# Reading a Binding Surface: A Small Helical Binder on a DUF1311 Domain

The target is a DUF1311 domain-containing protein from Pseudomonadaceae. The binder, a 73-residue minibinder, covers a mostly helical face of it. Tyrosines Y40 and Y89 offer flat aromatic surface there, while R53, R85, R92 and R103 supply positive charge. At one edge, D104 and D107 add negative charge beside the greasy I106 and F109.

Target sequence: MKHTITVLALTLLALPAFADNYATCLLEKMPELQNEPAAYAAAQVCVTKYPDRMNAIVQGSGRSFWSYESGAECALEKSASTQSRTAAYQIRVACNRLYDKPRDLIDEFMPVSVEQSER

The starting binder meets this face with helices 2, 3 and 4. In helix 2, D20 pairs with the target's R53, D28 pairs with R85, and F24 and F27 lie against Y89. In helix 3, Y52 reaches R92. In helix 4, K63 pairs with D107 and rests on I106.

Starting binder sequence: SRRIRRAARAALEALDADDDQAEFRAFDELVQALKEDPANPERNRRFIDLLYQVAGNDDQFRKLLRIILEANQ

Structure prediction before any mutation:
């Protein structure tokens, strides 16, 4: 009697929710903006809604099997229709934050010439 | 050049002030200054590529800005 319990394990496979944040706000509002005043206004709307801005976002937190593979790939798509350089910049910032892997780019990709010869 | 140093310092000041509009203006001016400086075109192209890659990562952006300043004393 106590040994014949049918356990219904309801395993809810919840996909990680891609929560709205400052970067997703920028990527929603900045594409297709045609002028600088619109881009400044859109940025202010997003700052007001998410005042911690990028600090509240884990680097690379947008990555998944279906996502962009890099910030550059994201920016290529999202910046295609904007005429605002400010909007394009904010798109690149947001795309980099969400879709670039966390790493120390300056330490990896910048073999800055060590000290110049002093002759 | 003086133009490169001025833009890089403005970017650092904008980061310290947490001023996104000033940050973009300084970033854009720095990129233009690097494009137009004939002294080290290969190095300048690499700086521009890195600037776009570190945009949005304040620690890496600050590191790159200091490197650009040192290189353009």
């Amino acid at each position: 009697m106590k040994h014949t319990i049918t356990v219904l394990a309801l395993t809810l496979l919840a996909l990680p929710a891609f929560a709205d944040n400052y970067a997703t706000c920028l990527l929603e509002k900045m594409p297709e903006l045609q002028n600088e005043p619109a881009a400044y206004a859109a940025a202010q709307v997003c700052v007001t809604k998410y005042p911690d801005r990028m600090n509240a976002i884990v680097q690379g937190s947008g990555r998944s099997f279906w996502s962009y593979e890099s910030g550059a790939e994201c920016a290529l798509e999202k910046s295609a229709s904007t005429q605002s350089r400010t909007a394009a910049y904010q798109i690149r910032v947001a795309c980099n934050r969400l879709y670039d892997k966390p790493r120390d780019l300056i330490d990896e990709f910048m073999p800055v010439s060590v000290e110049q010869s002093e002759r | 050049s003086r133009r490169i140093r001025r833009a890089a310092r403005a970017a650092l000041e904008a980061l310290d002030a947490d001023d996104d509009q000033a940050e973009f203006r300084a970033f854009d001016e720095l990129v233009q200054a690097l494009k137009e400086d004939p002294a080290n075109p290969e190095r300048n192209r690499r700086f521009i590529d890195l600037l776009y890659q570190v945009a949005g990562n304040d620690d890496q952006f600050r590191k790159l800005l200091r490197i650009i300043l040192e290189a353009n004393q």

Every structure and every verdict on binding here was computed, not measured. Each variant is compared with the working design, the best one found up to that point.

## F24M

Computationally, the binder carrying F to M at position 24 bound favorably compared with the working design, which was still the starting binder. F24, in helix 2, had rested on the target's R85, T86 and Y89. M24 touched T86 and Y89 too, and added Y40, A43 and Q90. Methionine is flexible as well as greasy, which may have helped it reach more of this surface. The swap was kept.

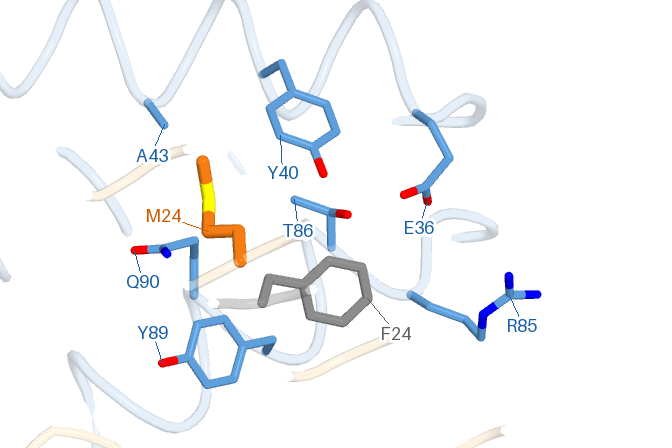
F to M at position 24, with the old side chain in gray, the new one in orange, and the target's Y40, T86, Y89 and neighboring residues in blue. Each close-up shows one of several predicted models, with close polar atoms joined by dashes; the text goes by what most predictions agree on, which may be fewer bonds.

## K63I

K to I at position 63 weakened predicted binding severely. K63, in helix 4, had formed salt bridges with the target's D104 and D107 while lying against I106. I63 held no lasting contact with the target. Isoleucine carries no charge, so it could not replace those salt bridges, a likely reason for the loss. The working design kept K63.

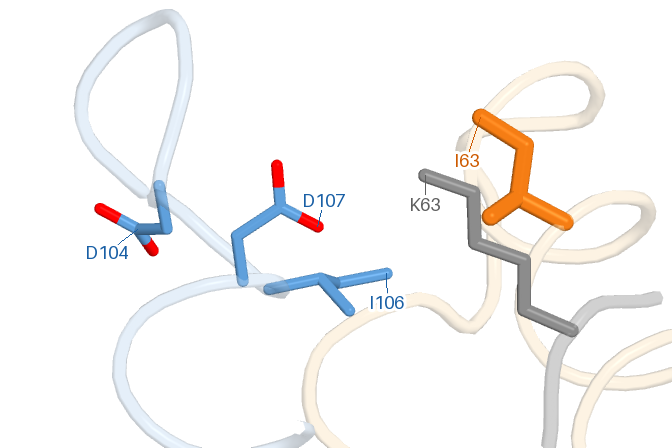
K to I at position 63, shown with the target's D104, I106 and D107.

## D28E, Q32S and I67V

Three swaps, D to E at position 28, Q to S at position 32 and I to V at position 67: probably a worse binder, by prediction. D28 had paired with the target's R85. E28 instead hydrogen-bonded to T86, lay against Y89 and came near E36, which has the same charge. S32 lost Q32's contact with R85, V67 lost I67's contact with M110, and the whole binder shifted. Losing the salt bridge to R85 may have contributed, but the swaps came together and cannot be ranked. None was kept.

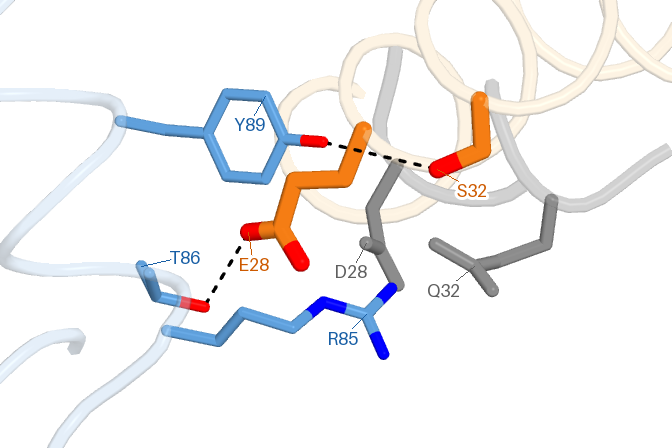
D to E at position 28 and Q to S at position 32, near the target's R85, T86 and Y89.

## E23K, R46Y and L64G

Engineered into the working design, E to K at position 23, R to Y at position 46 and L to G at position 64 together loosened predicted binding drastically. Beforehand, E23 hydrogen-bonded to the target's Y89, R46 lay on F109 and L64 on I106. The variant gave no trustworthy placement on the target, so its new contacts cannot be read. Glycine has no side chain with which to cover I106, one plausible cost among three. The working design stood.

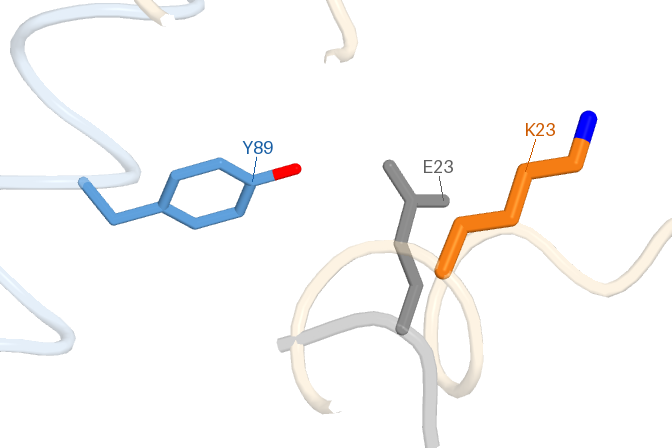
E to K at position 23 beside the target's Y89, with the variant laid onto the earlier design's pose.

## F27V, R46L and L50S

Consider F to V at position 27, R to L at position 46 and L to S at position 50. Together they were predicted to hurt binding badly. F27 had rested on the target's Y89, while R46 and L50 both lay on F109. Again the model found no dependable arrangement. Valine is smaller than phenylalanine and not aromatic, and serine is small and polar, so both probably suited these greasy contacts less well. The data cannot divide the blame, and all three swaps were dropped.

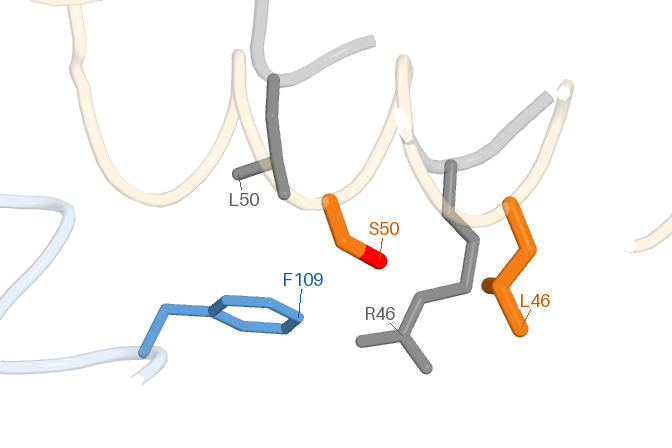
R to L at position 46 and L to S at position 50 beside the target's F109, with the variant laid onto the earlier design's pose.

## R25K, Q53E and V54Y

It would seem that R to K at position 25, Q to E at position 53 and V to Y at position 54 left predicted affinity lower. K25 lost R25's contact with the target's Y40. The other two made new contacts: E53 formed a salt bridge with R103, and Y54 hydrogen-bonded to R103 and touched L105, though V54's contact with I106 was gone. Elsewhere, Q60 lost its hydrogen bond to the backbone of R103. The contacts point both ways and do not settle the cause. The variant was set aside.

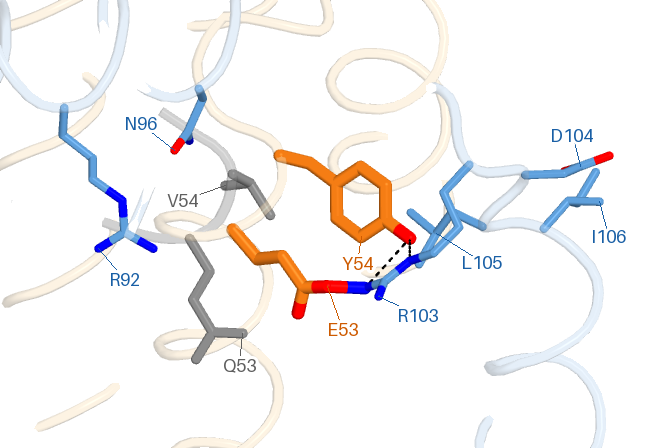
Q to E at position 53 and V to Y at position 54, near the target's R92, N96, R103, L105 and I106.

## Q32E and Q60I

Computationally, the binder carrying Q to E at position 32 and Q to I at position 60 bound far less favorably than the working design. Q32 had lain against the target's R85. Q60, in helix 4, had used its side chain to hydrogen-bond to the backbone of R103 and L105 while touching D104 and I106. No reliable pose emerged for the variant. Isoleucine's side chain cannot hydrogen-bond, which may explain part of the drop, but E32 came with it. Both positions stayed glutamine.

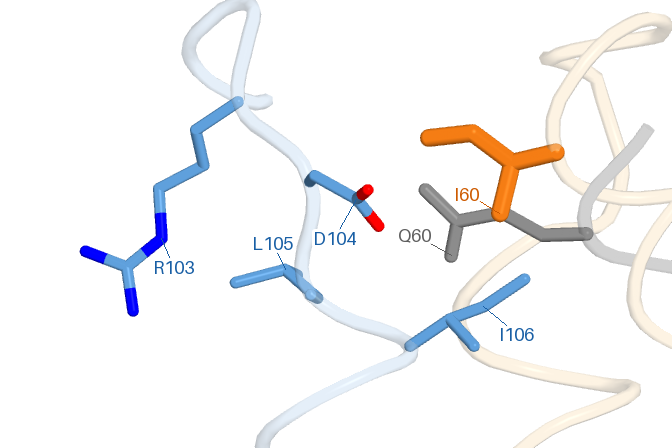
Q to I at position 60, shown with the target's R103, D104, L105 and I106.

## Q32H

Q to H at position 32, made alone, weakened predicted binding heavily. Q32 had lain against the target's R85, and H32 made only slight contact there. The disturbance spread along helix 2: M24 no longer met Y40 or A43, and R25 left Y40. Q60 gained a hydrogen bond to D104. These losses agree with the verdict, though they do not show why histidine fitted so poorly. Q32 remained in the working design.

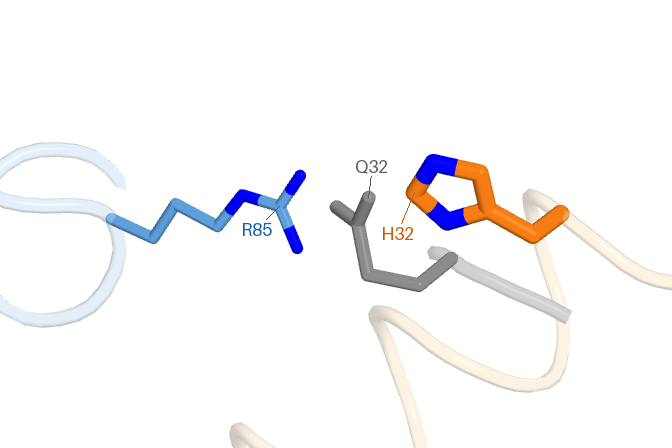
Q to H at position 32, beside the target's R85.

## D18E, Q21Y and Q32Y

D to E at position 18, Q to Y at position 21 and Q to Y at position 32: probably a much worse binder, by prediction. Two of the sites held up. E18 kept the salt bridge with the target's R53, and Y21 stayed on Y40, adding a hydrogen bond to its backbone. Y32, however, had no lasting contact, whereas Q32 had touched R85. The loss at position 32 may matter most, but this variant does not isolate it. Nothing was carried forward.

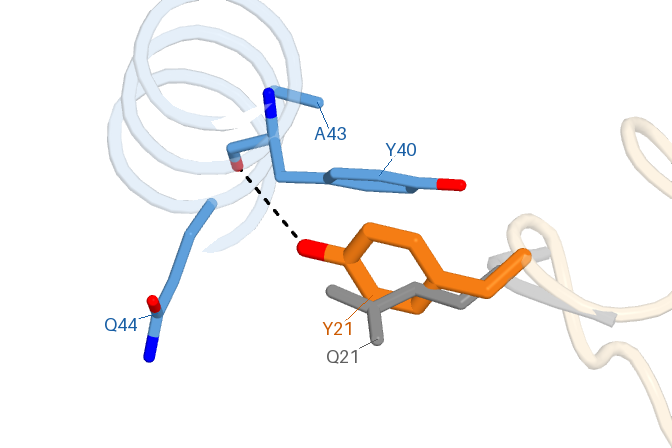
Q to Y at position 21, near the target's Y40, A43 and Q44.

## R25K and R46H

Engineered into the working design, R to K at position 25 and R to H at position 46 loosened predicted binding. K25 kept the positive charge but made only fleeting contact with the target's Y40, where R25 had rested. H46 still lay on F109, as R46 had. Farther away, Q60 lost its hydrogen bond to the backbone of R103, and K63 its contact with I106. Why two modest swaps reached that far is unclear. The working design was unchanged.

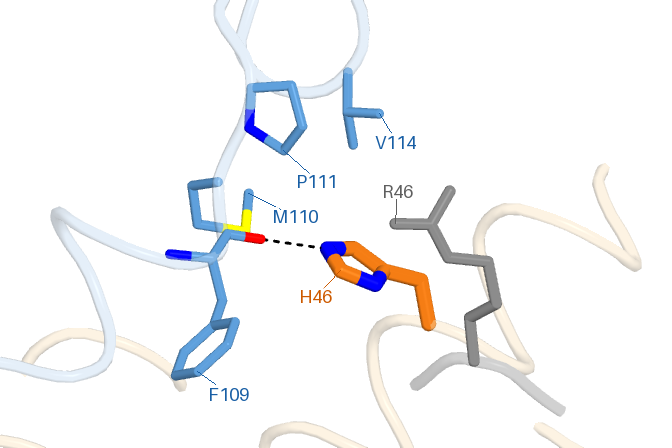
R to H at position 46, shown with the target's F109, M110, P111 and V114.

## F27I, D28E and K63Y

Take F to I at position 27, D to E at position 28 and K to Y at position 63. As a set, they were predicted to harm binding greatly. They replaced an aromatic contact with the target's Y89, a salt bridge with R85, and K63's salt bridges with D104 and D107. The model could not place this variant dependably. Tyrosine lacks lysine's positive charge, so the loss of pairing at position 63 is one probable factor. All three swaps were rejected.

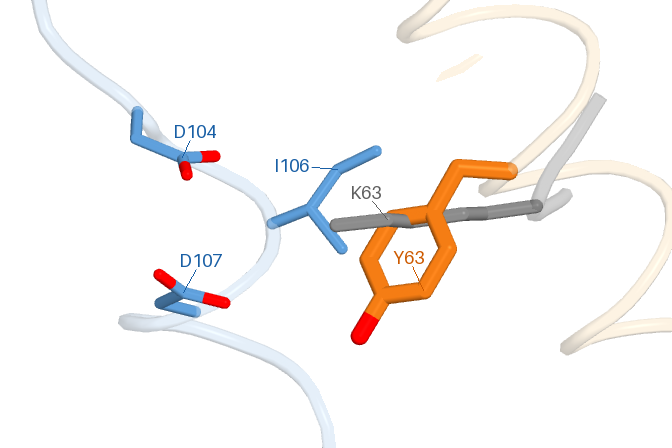
K to Y at position 63, shown with the target's D104, I106 and D107.

## R25E and Q53E

It would seem that R to E at position 25 and Q to E at position 53 left predicted affinity lower. E25 only grazed the target's Y40, where R25 had rested. Q53 had made a backbone hydrogen bond to N96 and touched L105, while E53 had only faint contacts in that area. M24 also lost A43. The thinner contacts fit the result without showing which swap cost more. Neither was kept.

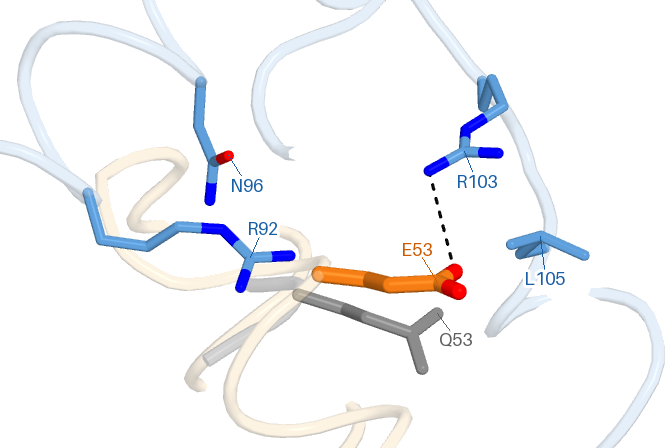
Q to E at position 53, near the target's R92, N96, R103 and L105.

## M24F, F27Y and K63L

Computationally, the binder carrying M to F at position 24, F to Y at position 27 and K to L at position 63 bound much less favorably than the working design. F24 met only the target's R85 and Y89, giving up M24's contacts with Y40, A43, T86 and Q90. Y27 stayed on Y89. L63 stayed on I106 but, being uncharged, lost the salt bridges with D104 and D107. Positions 24 and 63 therefore both look costly, though their shares cannot be separated. The working design held.

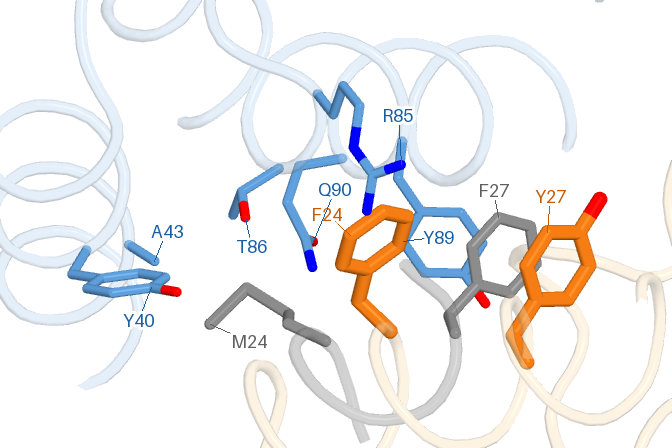
M to F at position 24 and F to Y at position 27, near the target's Y40, A43, R85, T86, Y89 and Q90.

## D18G and Y52W

D to G at position 18 and Y to W at position 52 together weakened predicted binding. G18 has no charged side chain, so D18's salt bridge with the target's R53 disappeared, a probable cost. W52 kept its contact with R92 and its backbone hydrogen bond to N96, and also reached Y89. Meanwhile M24 lost A43 and R25 lost Y40. The tryptophan's own effect remains unknown, and both swaps were left out.

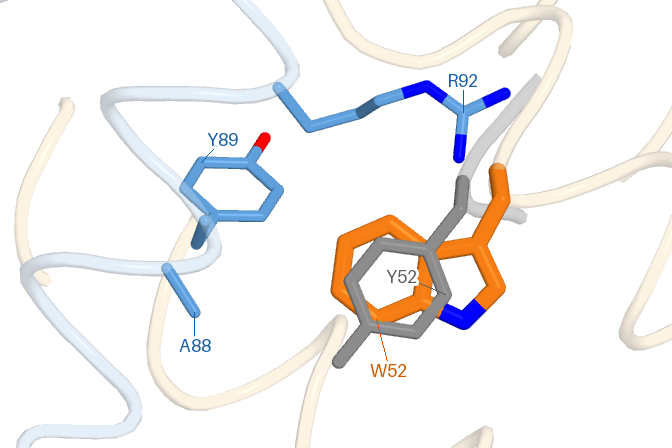
Y to W at position 52, shown with the target's A88, Y89 and R92.

## E29D and D49L

E to D at position 29 and D to L at position 49: probably a better binder, by prediction. Neither residue had a lasting contact with the target before or after the change, so the interface does not explain the gain. An effect within the binder itself is possible, but nothing here shows it. Both swaps joined the working design.

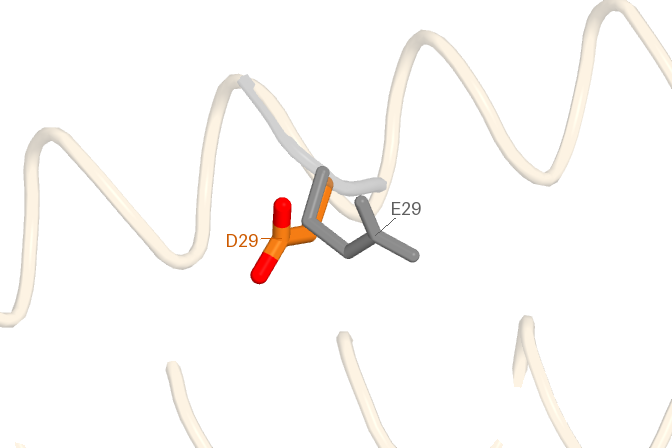
E to D at position 29, where no target residue lies close enough to be drawn.

## D20L, F27Y and I67L

Engineered into the working design, D to L at position 20, F to Y at position 27 and I to L at position 67 together tightened predicted binding. L20 gave up D20's salt bridge with the target's R53 and its hydrogen bond to Y22, and brushed Y22, A43, V47 and R53 instead. Y27 remained on Y89. L67 lay on F109, where I67 had met M110. D18 still paired with R53, which may have softened the loss at position 20. Credit belongs to the set, and all three swaps were carried forward.

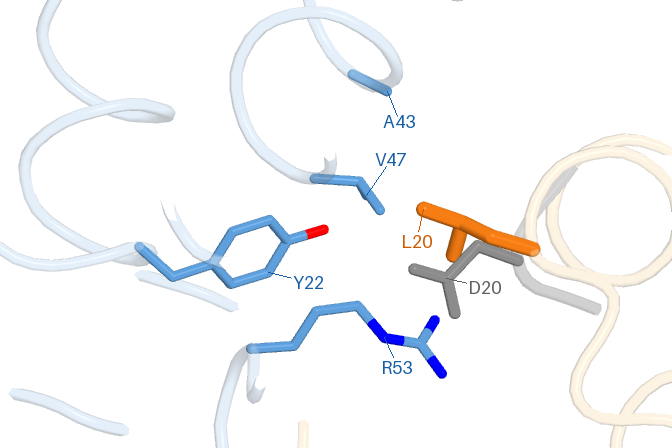
D to L at position 20, shown with the target's Y22, A43, V47 and R53.

## L50M, Q60V and F61W

Look next at L to M at position 50, Q to V at position 60 and F to W at position 61. The trio was predicted to hurt binding badly. M50 stayed on the target's F109 and added E108. V60 moved to F109, losing Q60's hydrogen bond to the backbone of R103, which valine's side chain cannot form. W61 found no steady partner. The binder shifted, and D18 lost its salt bridge with R53. The missing hydrogen bond is a likely contributor, not a proven cause. The working design was retained.

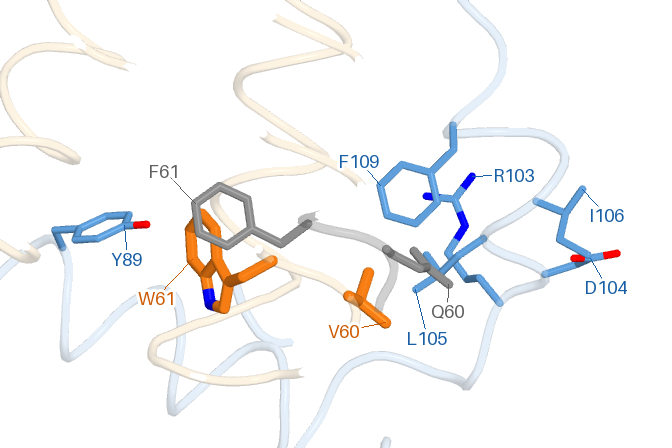
Q to V at position 60 and F to W at position 61, near the target's Y89, R103, D104, L105, I106 and F109.

## M24Q and R46K

It would seem that M to Q at position 24 and R to K at position 46 left predicted affinity far lower. Q24 hydrogen-bonded to the target's T86 and touched Y89, but lost M24's contacts with Y40, A43 and Q90. K46 moved from F109 to M110. The binder shifted, and D18 exchanged its salt bridge with R53 for other contacts. Glutamine is more polar than methionine, which may suit this patch less well. Neither swap was adopted.

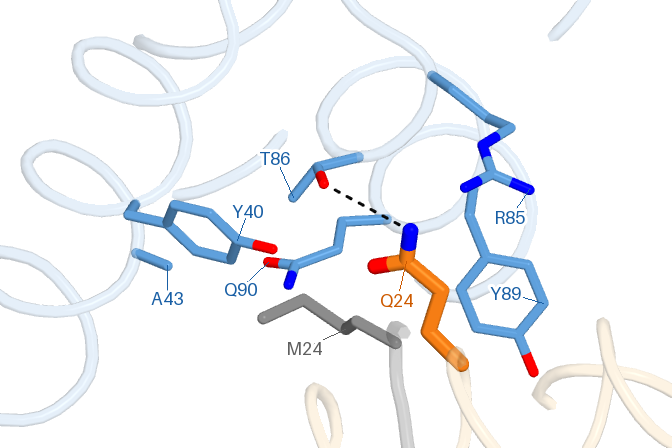
M to Q at position 24, near the target's Y40, A43, R85, T86, Y89 and Q90.

## The best design overall

The best design is therefore the working design that took in D20L, F27Y and I67L. It also carries F24M, E29D and D49L, and is predicted to bind far better than the starting binder.

Final binder sequence: SRRIRRAARAALEALDADDLQAEMRAYDDLVQALKEDPANPERNRRFILLLYQVAGNDDQFRKLLRLILEANQ

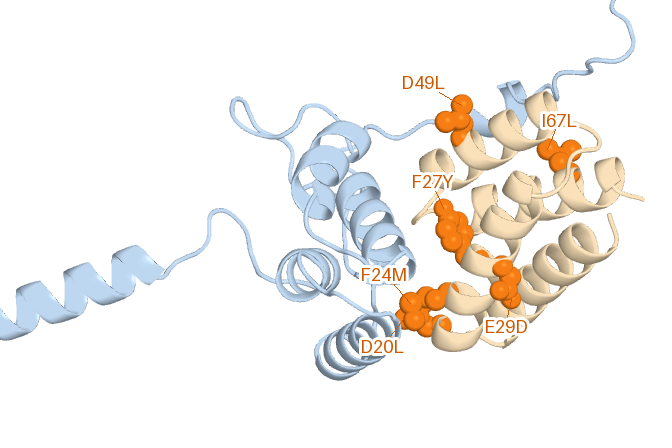
The whole final complex, with the target in pale blue, the binder in pale orange, and side chains that differ from the start as orange spheres.

## What this target wants from a binder

The predictions favor a flexible, greasy side chain at position 24, spread across the target's Y40, A43, T86, Y89 and Q90. Methionine beat phenylalanine there in a direct test, and the variants that later replaced it with phenylalanine or glutamine both fell, though in company with other swaps.

Position 63 favors lysine, close to the target's D104, D107 and I106. Isoleucine alone was costly, and leucine and tyrosine appeared only in sets that failed. Position 32 favors glutamine beside R85. Histidine alone was costly, and serine, glutamate and tyrosine all sat in losing sets, so neither added charge nor added size offers an obvious improvement.

Other lessons are less certain because the swaps came together. Position 60 appears to favor a side chain that can hydrogen-bond to the target's backbone at R103, so isoleucine and valine look risky. Position 27 seems to favor an aromatic residue against Y89: tyrosine appeared in both a losing and a winning set, valine and isoleucine only in losing ones. Acidic residues at positions 18 and 28 suit R53 and R85, and aspartate is the safer choice at both. Position 20 tolerated the loss of its acid within a winning set.

Above all, the predictions advise against trading these charged or hydrogen-bonding contacts for merely greasy ones, and against judging a swap by its new contacts alone. Several variants gained contacts and still fell.